Reshaping an antibody against a GIY-YIG domain protein

The target is a GIY-YIG domain-containing protein from a Nitrospinota bacterium. The antibody's variable fragment sits mainly on a helical stretch near the target's C-terminus, beside a short strand.

Target sequence: MTDSGLYAIVLSLSRPKRVKVGKRGVSDFEKGTYIYIGSGRRNLSKRIARHKRSEKTFRWHIDYFRNHCRWVGALVYTDIVDECELAMRIEKAISGARHHKRFGASDCRCKGHLVFTGVTAEAAMRMIEYKI

Starting antibody: VH: EVQLQESGPSLVKPSQTLSLTCSVTGDSVSKSSWSWIRKFPGNKLEYMGYISSSEFTLYHPSLKSRISITRDTSKNQYYLQLNSVTTEDTATYYCASNKLDVWGAGTTVTVSS VL: DIVLTQSPATLSVTPGDSVSLSCRASQSVDNDLHWYQQKSHESPRLLIKYASTLESGIPSRFSGSGSGTDFTLSINSVETEDFGMYFCQQFKTPLITFGGGTKLEIK

Computed backbone of the complex, before any changes:
């Protein structure tokens, strides 16, 4: 196993939050389910484990938001190589939205890598696993 | 290639617990999600529920109080437990992969005195 | 939950006939609908994904069409191996449901 691929981490926010996200500034986050898409090379498992941990040195947009959420789970993709494609497919699969434009998208030009839905985290995870 | 095989009793008495095992080969039970489906006499299919790769479960609302789906990574198996069965639970039970594209052969369970 | 109503309940045909099987959903499922075949003493077999996409290994005489609430499975020139049960299945919502089935049988 090369420990390489894309991931989708599934987070649940139980009440609205105003969060300062690094250089992006303060953003309002609605109650609901958030899916963050990223990738790893040779360290995929370690990167996912890092996202799950509460204690860490903040480096990415998601780090500033993560601790406000309940961790629901992570999905791994080895047959999809483009983060932007995965984000688009997840958004479609759960009828979601990318309200936080460019979130996590420093290396691409898509709408962003954080997908929101008002559907429960369990329902969203089910729909993602089924459709993608 | 993923393969699924159900095992368990063919006869269960009313009020007892039905326990079935699905053995998975060709994939890790912990890396995907897995479903249980049943077919009643009369050819009606009911999706019973699933267990996700993160061990979250989703169950049919009518079964929620008496169903449990679990897994054992060391044996590469996942399980169905249905408590307090009645004759209405007589059916052929199938395990199935994530996208319901691979199914086990099915196991027929009769609930009778 | 979403109810899928299949018609007819039974369809009797001669090999070589072309047929259409209907599935109607109680509310829109967009194209989140699959079709399955189940022959006697076998497990269900996926035929059509997302209303119209043929599953790998399925003969081209099968096709699917429709969206929203009205869906059709078509079999062009039925072969003897095609007799059996056909089910539609929606996955628009997390609670998957199946239609009641259409039995395709020899006349």
């Amino acid at each position: 196993m090369t420990d390489s691929g894309l991931y989708a981490i599934v987070l649940s926010l139980s009440r609205p939050k105003r969060v300062k996200v690094g250089k992006r500034g303060v953003s309002d986050f609605e109650k609901g389910t958030y899916i963050y898409i990223g990738s790893g090379r040779r360290n995929l498992s370690k990167r996912i484990a890092r996202h799950k941990r509460s204690e860490k040195t903040f480096r990415w947009h998601i780090d500033y938001f993560r601790n406000h959420c309940r961790w629901v789970g992570a999905l791994v993709y080895t047959d999809i190589v483009d983060e932007c494609e995965l984000a688009m497919r997840i958004e479609k699969a759960i009828s979601g939205a990318r309200h936080h434009k460019r979130f996590g998208a420093s290396d691409c030009r898509c709408k962003g890598h954080l997908v929101f839905t008002g559907v429960t985290a369990e329902a969203a995870m089910r729909m993602i696993e089924y459709k993608i | 290639e993923v393969q699924l095989q159900e095992s368990g009793p063919s006869l269960v008495k009313p009020s007892q617990t039905l326990s079935l095992t699905c053995s998975v080969t060709g994939d890790s039970v912990s890396k995907s999600s897995w479903s249980w489906i049943r077919k009643f006499p009369g050819n009606k299919l009911e999706y019973m529920g699933y267990i996700s790769s993160s061990e979250f479960t989703l169950y049919h609302p009518s079964l929620k109080s008496r169903i449990s789906i679990t897994r054992d990574t060391s044996k590469n198996q996942y399980y169905l437990q249905l408590n307090s069965v009645t004759t209405e639970d007589t059916a052929t039970y199938y395990c199935a992969s994530n996208k319901l594209d691979v199914w086990g052969a099915g196991t027929t369970v009769t609930v009778s005195s | 939950d979403i109810v899928l109503t299949q018609s007819p309940a039974t369809l009797s045909v001669t090999p070589g006939d072309s047929v259409s099987l209907s599935c109607r959903a109680s509310q829109s499922v967009d194209n989140d609908l699959h079709w399955y075949q189940q022959k006697s003493h076998e497990s269900p077999r996926l035929l059509i994904k997302y209303a119209s996409t043929l599953e790998s290994g399925i003969p081209s005489r099968f096709s699917g069409s429709g969206s929203g609430t009205d869906f059709t499975l078509s079999i062009n020139s039925v072969e003897t191996e095609d007799f059996g049960m056909y089910f539609c299945q929606q996955f628009k919502t997390p609670l998957i449901t199946f239609g009641g089935g259409t039995k395709l049988e020899i006349k």

Every structure and binding effect described here is predicted in silico, not measured. Numbering runs sequentially along each chain rather than by an antibody scheme. Antibody residues are marked heavy or light, and unmarked residues belong to the target, whose site centers on Glu122 through Ile132. Each mutant is built on, and compared with, the working design, meaning the best so far.

What does heavy F56I + light D32Y do? Heavy Phe56, in CDR-H2, rests against Glu122, while light Asp32, in CDR-L1, forms a salt bridge with Lys131.

Result: The predicted effect is positive, and this becomes the working design. Heavy Ile56 touches Val72 as well as Glu122, and light Tyr32 lies against Lys131. New backbone hydrogen bonds link heavy Lys99 to Tyr130 and light Lys92 to Lys131. Closer packing may outweigh the lost salt bridge, though neither change is tested alone.

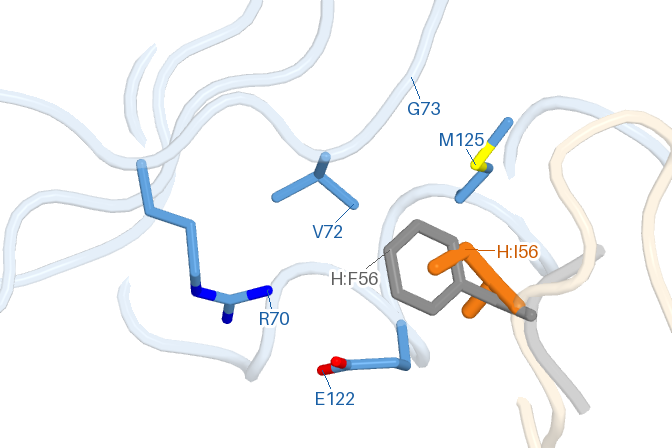
Heavy F56I near Val72, Glu122 and Met125, with the old side chain gray, the new one orange and target residues blue. Dashes in these pictures mark polar contacts in a single prediction; the text follows the consensus of the predictions, so the two can differ.

How does heavy Y50F + light Y50K fare? Heavy Tyr50 leans on Arg126 and hydrogen-bonds to Glu129. Light Tyr50 only grazes Tyr130 and Lys131.

Result: The mutant scores about level, so the working design stays. Heavy Phe50 keeps the Arg126 contact without the hydrogen bond, and light Lys50 remains peripheral. The ring may matter more than its hydroxyl.

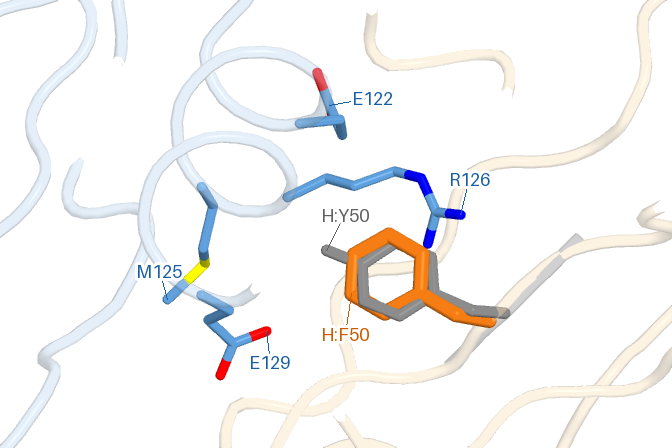
Heavy Y50F near Arg126 and Glu129.

What about light Y50P + F91S? Light Tyr50 sits at the interface's edge, while light Phe91, in CDR-L3, presses against Tyr130 and Lys131.

Result: This is a poorer predicted binder. Light Pro50 makes no lasting contact, light Ser91 touches only Tyr130, and heavy Leu100 loses that tyrosine. Serine is probably too small to fill this space, although the proline could also contribute.

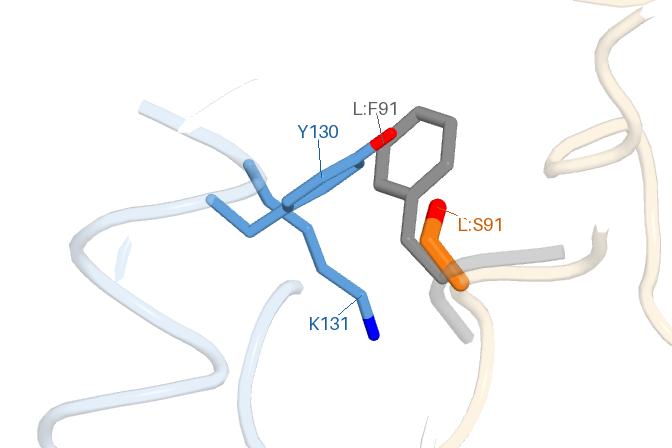
Light F91S beside Tyr130 and Lys131.

What happens with heavy S33A + light P94A? Heavy Ser33 brushes Glu129, and light Pro94 sits on Ala123 and Met127.

Result: The mutant outperforms in silico, and both changes are kept. Heavy Ala33 still hardly reaches Glu129, while light Ala94 touches Ala123 and Arg126. CDR-H2 gains contacts: heavy Tyr50 bonds to the Arg126 backbone, heavy Ser52 meets Met125, and the heavy Ser53 backbone bonds to Glu129. The smaller side chains may let the antibody settle closer to the helix.

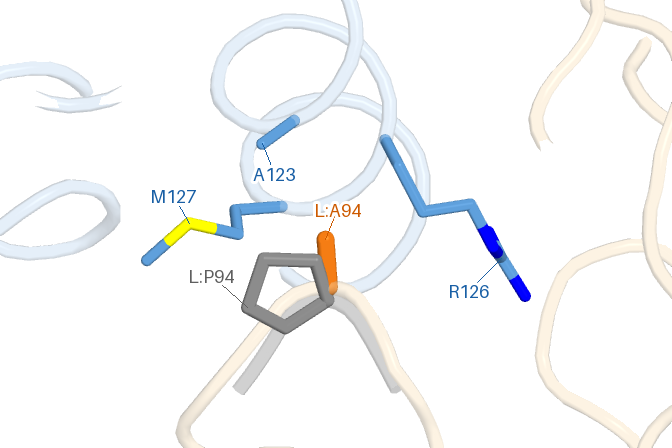
Light P94A beside Ala123, Arg126 and Met127.

Where does heavy I56Y + light Q89L land? Heavy Ile56 now touches Val72, Glu122 and Met125, and light Gln89 hydrogen-bonds to Tyr130.

Result: It scores far below the working design. Heavy Tyr56 bonds to Glu122 but leaves the two hydrophobic residues, and light Leu89 has no stable partner. Heavy Ser52 and Ser53 also lose contacts. One new hydrogen bond seems poor compensation for losses on both chains.

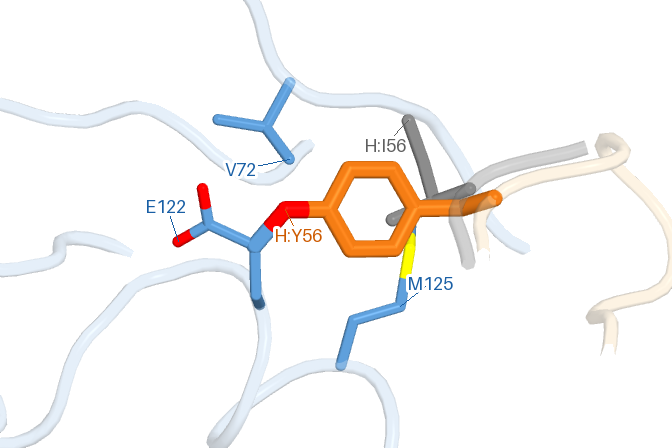
Heavy I56Y near Val72, Glu122 and Met125.

What comes of heavy S54L + light A94N? Heavy Ser54 hydrogen-bonds to the Ala74 backbone, and light Ala94 rests on Ala123 and Arg126.

Result: The predicted effect is neutral, and neither change is kept. Heavy Leu54 trades the bond for packing against Gly73 and Met125, while light Asn94 keeps alanine's partners. Heavy Ser52, Ile56 and Leu58 each lose a contact, so gains and losses may cancel.

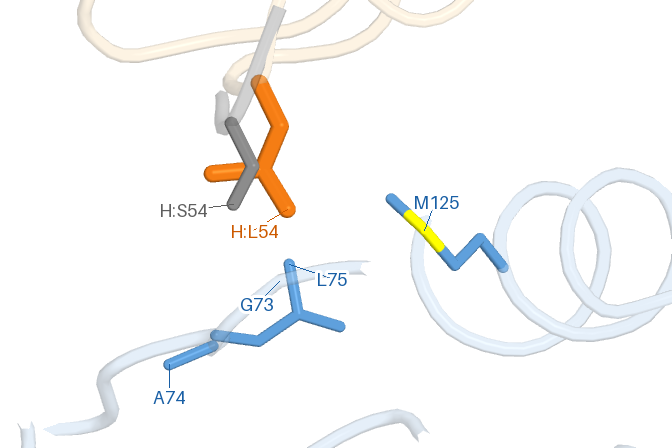
Heavy S54L near Gly73, Ala74 and Met125.

How does light F91I + I96K compare? Both original residues lie against Tyr130. Light Phe91 also touches Lys131 and bonds to it through the backbone.

Result: The mutant badly underperforms in silico. Its placement on the target is too uncertain to read contacts from. One plausible cause is the charge of light Lys96, which would be costly to bury beside Tyr130.

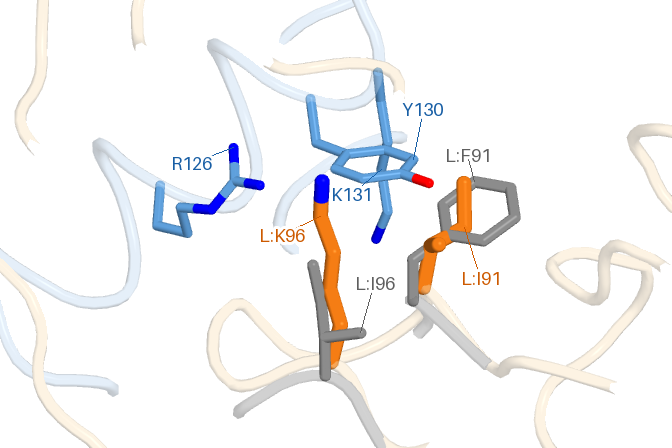
Light F91I + I96K, overlaid on the working design's pose, near Arg126, Tyr130 and Lys131.

What does heavy L58D + N98E bring? Heavy Leu58 contacts Glu122 and Arg126. Heavy Asn98, in CDR-H3, hydrogen-bonds to Arg126 and the Glu129 backbone.

Result: The predicted effect is negative. Heavy Asp58 gains a salt bridge to Arg126, but heavy Glu98 gives up asparagine's bonds and sits close to the equally negative Glu129. Heavy Tyr47 also loses its bond to Arg126. Repulsion and a disrupted network likely outweigh the new charge pair.

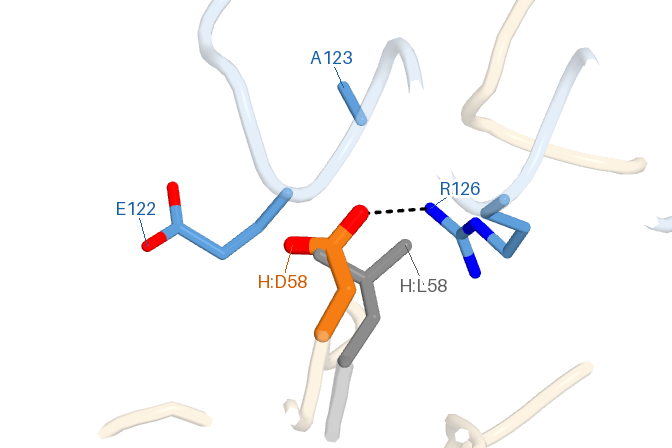
Heavy L58D near Glu122 and Arg126.

And heavy L100M + light A94M? Heavy Leu100 lies against Tyr130, and light Ala94 against Ala123 and Arg126.

Result: This is a much poorer predicted binder. Heavy Met100 still touches Tyr130, while light Met94 trades Ala123 for Met127. Heavy Ser52, Ser53 and Leu58 all lose contacts, suggesting that the longer side chains shift the helix away from CDR-H2.

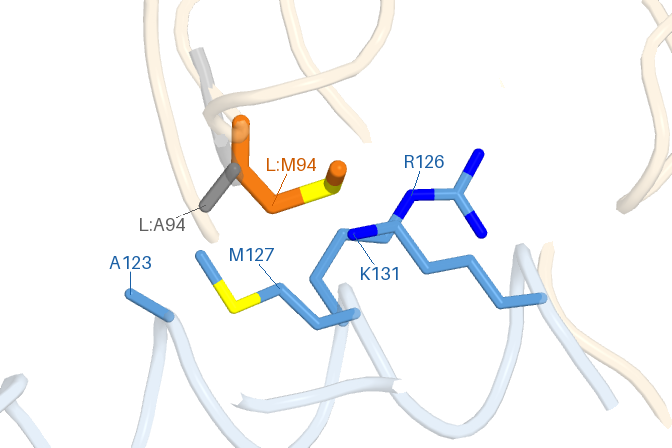
Light A94M beside Ala123, Arg126 and Met127.

What follows from light H34F + T93L? Light His34 flanks Tyr130, and light Thr93 just reaches Met127.

Result: The mutant scores below the working design. Light Phe34 keeps Tyr130, and light Leu93 packs against Met127. However, light Phe91 swaps its packing on Lys131 for Arg126 and Met127, and heavy Lys99 loses its bond to Tyr130. The added bulk may unsettle the fit around that tyrosine.

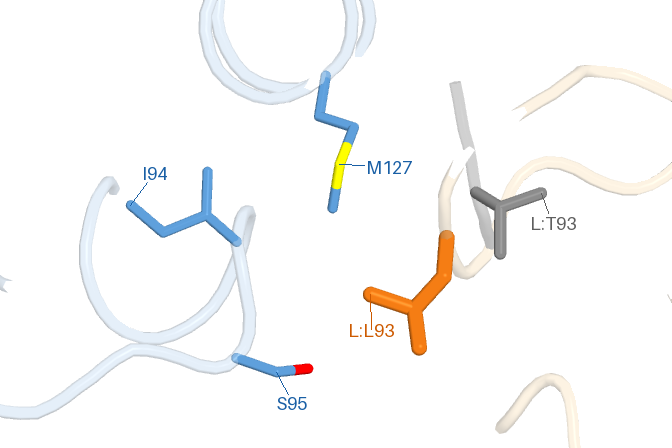
Light T93L near the target's Ile94, Ser95 and Met127.

How does heavy S52K + L58W perform? Heavy Ser52 touches Met125, while heavy Leu58 spans Glu122 and Arg126.

Result: The predicted effect is strongly negative. Heavy Lys52 forms a salt bridge with Glu129, but heavy Trp58 loses Arg126. The hydrogen bonds from heavy Ser53 to Glu129 and heavy Ser54 to Ala74 vanish. CDR-H2 probably lacks room for this pair of large residues.

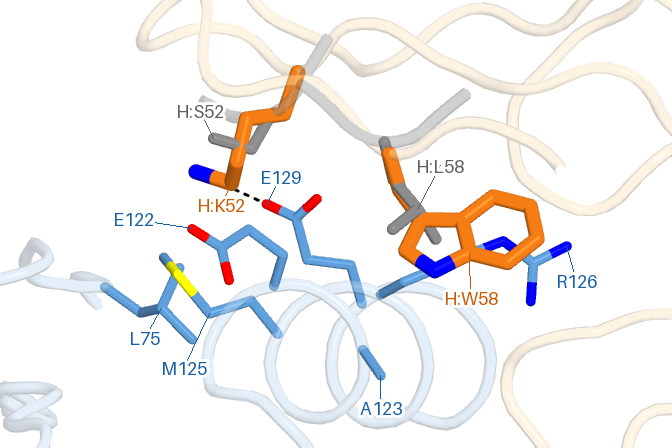
Heavy S52K + L58W near Glu122, Met125, Arg126 and Glu129.

What about light Y32D + F91I? Light Tyr32 rests on Lys131, and light Phe91 on both Tyr130 and Lys131.

Result: The mutant roughly matches the working design in silico and is not adopted. Light Asp32 restores the starting salt bridge, and light Ile91 keeps phenylalanine's contacts. Isoleucine's apparent fit here points to light I96K as the likelier problem in the earlier pairing.

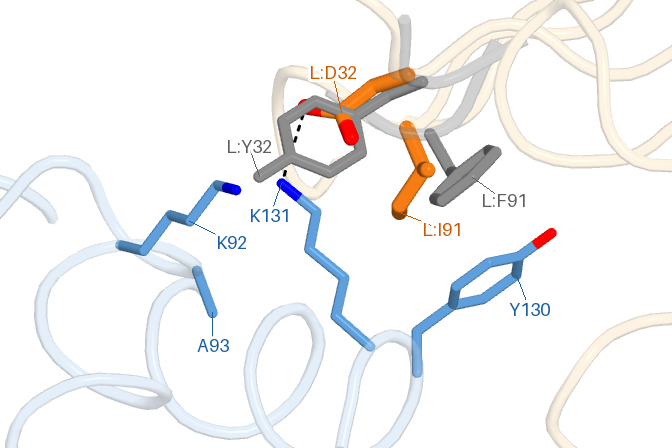
Light F91I + Y32D near the target's Lys92, Tyr130 and Lys131.

What does heavy S54I + light A94L do? Heavy Ser54 bonds to the Ala74 backbone, and light Ala94 contacts Ala123 and Arg126.

Result: It underperforms by a wide margin in silico. Heavy Ile54 meets Val72 and Met125, and light Leu94 adds Met127. Yet heavy Tyr50 loses its bonds to Arg126 and Glu129, and heavy Ser52 leaves Met125. As with methionine, crowding at light 94 is a reasonable suspect, though heavy Ile54 may share the blame.

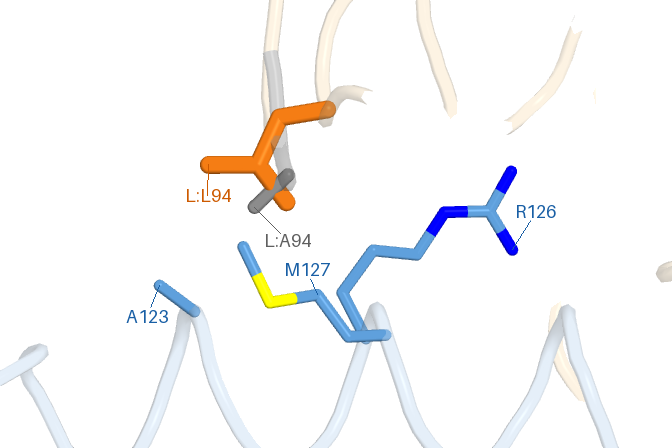
Light A94L beside Ala123, Arg126 and Met127.

How does heavy S54V + light L95Q fare? Heavy Ser54 has its bond to Ala74, while light Leu95 makes no consistent target contact.

Result: This is a better predicted binder and becomes the working design. Heavy Val54 gives up the bond and packs against Met125, with no contacts lost elsewhere. Compact valine may fit without disturbing its neighbors. Light Gln95 also stays off the target, so contacts cannot explain any share it has in the gain.

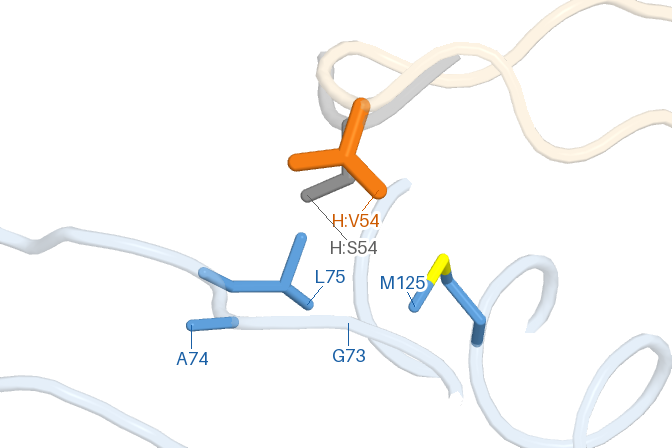
Heavy S54V near Ala74 and Met125.

Where does light H34V + A94R land? Light His34 sits against Tyr130, and light Ala94 against Ala123 and Arg126.

Result: The mutant underperforms in silico. Light Val34 scarcely reaches Tyr130, light Arg94 keeps only Ala123, and light Phe91 loses its backbone bond to Lys131. Valine may leave a gap, while arginine brings bulk and positive charge toward Arg126.

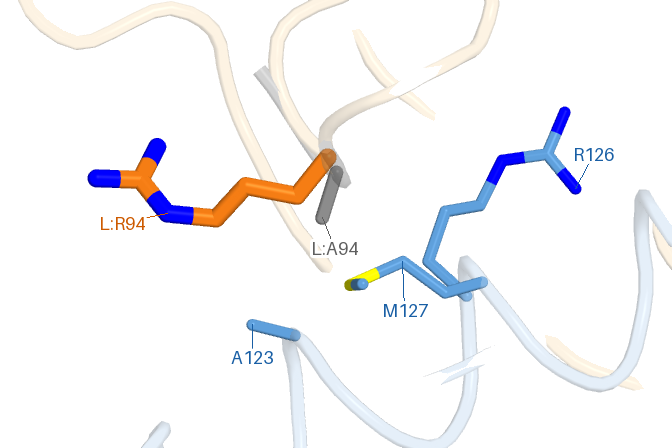
Light A94R beside Ala123, Arg126 and Met127.

What happens with light Q89Y + K92Y? Light Gln89 hydrogen-bonds to Tyr130, and the backbone of light Lys92 bonds to Lys131.

Result: It scores below the working design. Both bonds survive, light Tyr89 adds packing against Tyr130, and light Tyr92 bonds to Ser95. But light His34 loses Tyr130, light Phe91 loses its Lys131 bond, and heavy Leu58 leaves Glu122. The new rings seem to displace existing contacts.

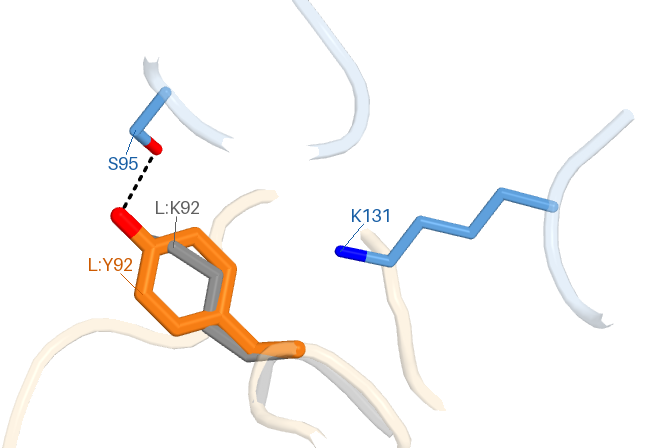
Light K92Y near Ser95 and Lys131.

The best design overall carries heavy S33A + S54V + F56I and light D32Y + P94A + L95Q. It is a far better predicted binder than the start, with a confidently modelled interface.

Final sequence: VH: EVQLQESGPSLVKPSQTLSLTCSVTGDSVSKSAWSWIRKFPGNKLEYMGYISSVEITLYHPSLKSRISITRDTSKNQYYLQLNSVTTEDTATYYCASNKLDVWGAGTTVTVSS VL: DIVLTQSPATLSVTPGDSVSLSCRASQSVDNYLHWYQQKSHESPRLLIKYASTLESGIPSRFSGSGSGTDFTLSINSVETEDFGMYFCQQFKTAQITFGGGTKLEIK

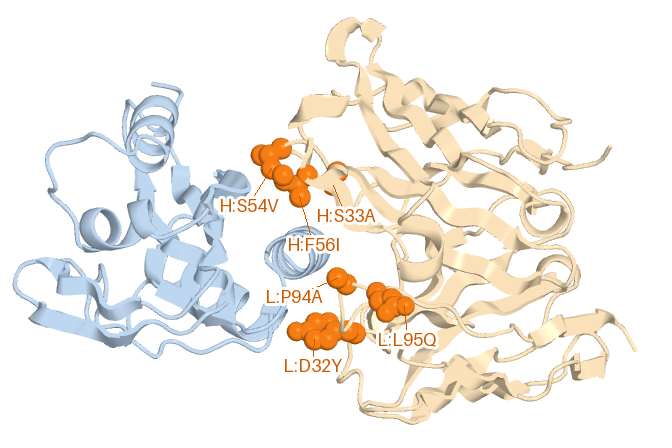
The final complex, with the target pale blue, the antibody pale orange and side chains that differ from the start as orange spheres.

So what does this target want? The predictions favor a snug, largely hydrophobic enclosure for Tyr130, built from heavy Lys99 and Leu100 and light His34, Phe91 and Ile96, with a hydrogen bond from light Gln89. Isoleucine appears tolerated at light 91, and Lys131 seems to accept either tyrosine or aspartate at light 32.

Along the helix, the predictions favor neutral hydrogen-bonding partners for Arg126 and Glu129: heavy Tyr47, Tyr50, Ser53 and Asn98, though phenylalanine can stand in at heavy 50. Around Glu122 and Met125, they favor small heavy Ser52 and the aliphatic heavy Val54, Ile56 and Leu58. Light 94, facing Ala123, does best small.

Because the changes come in pairs, these preferences are inferences. The predictions argue against bulk at light 94 or heavy 52 and 58, a charge at light 96, an acid beside Glu129, and new salt bridges that come at the cost of established hydrogen bonds.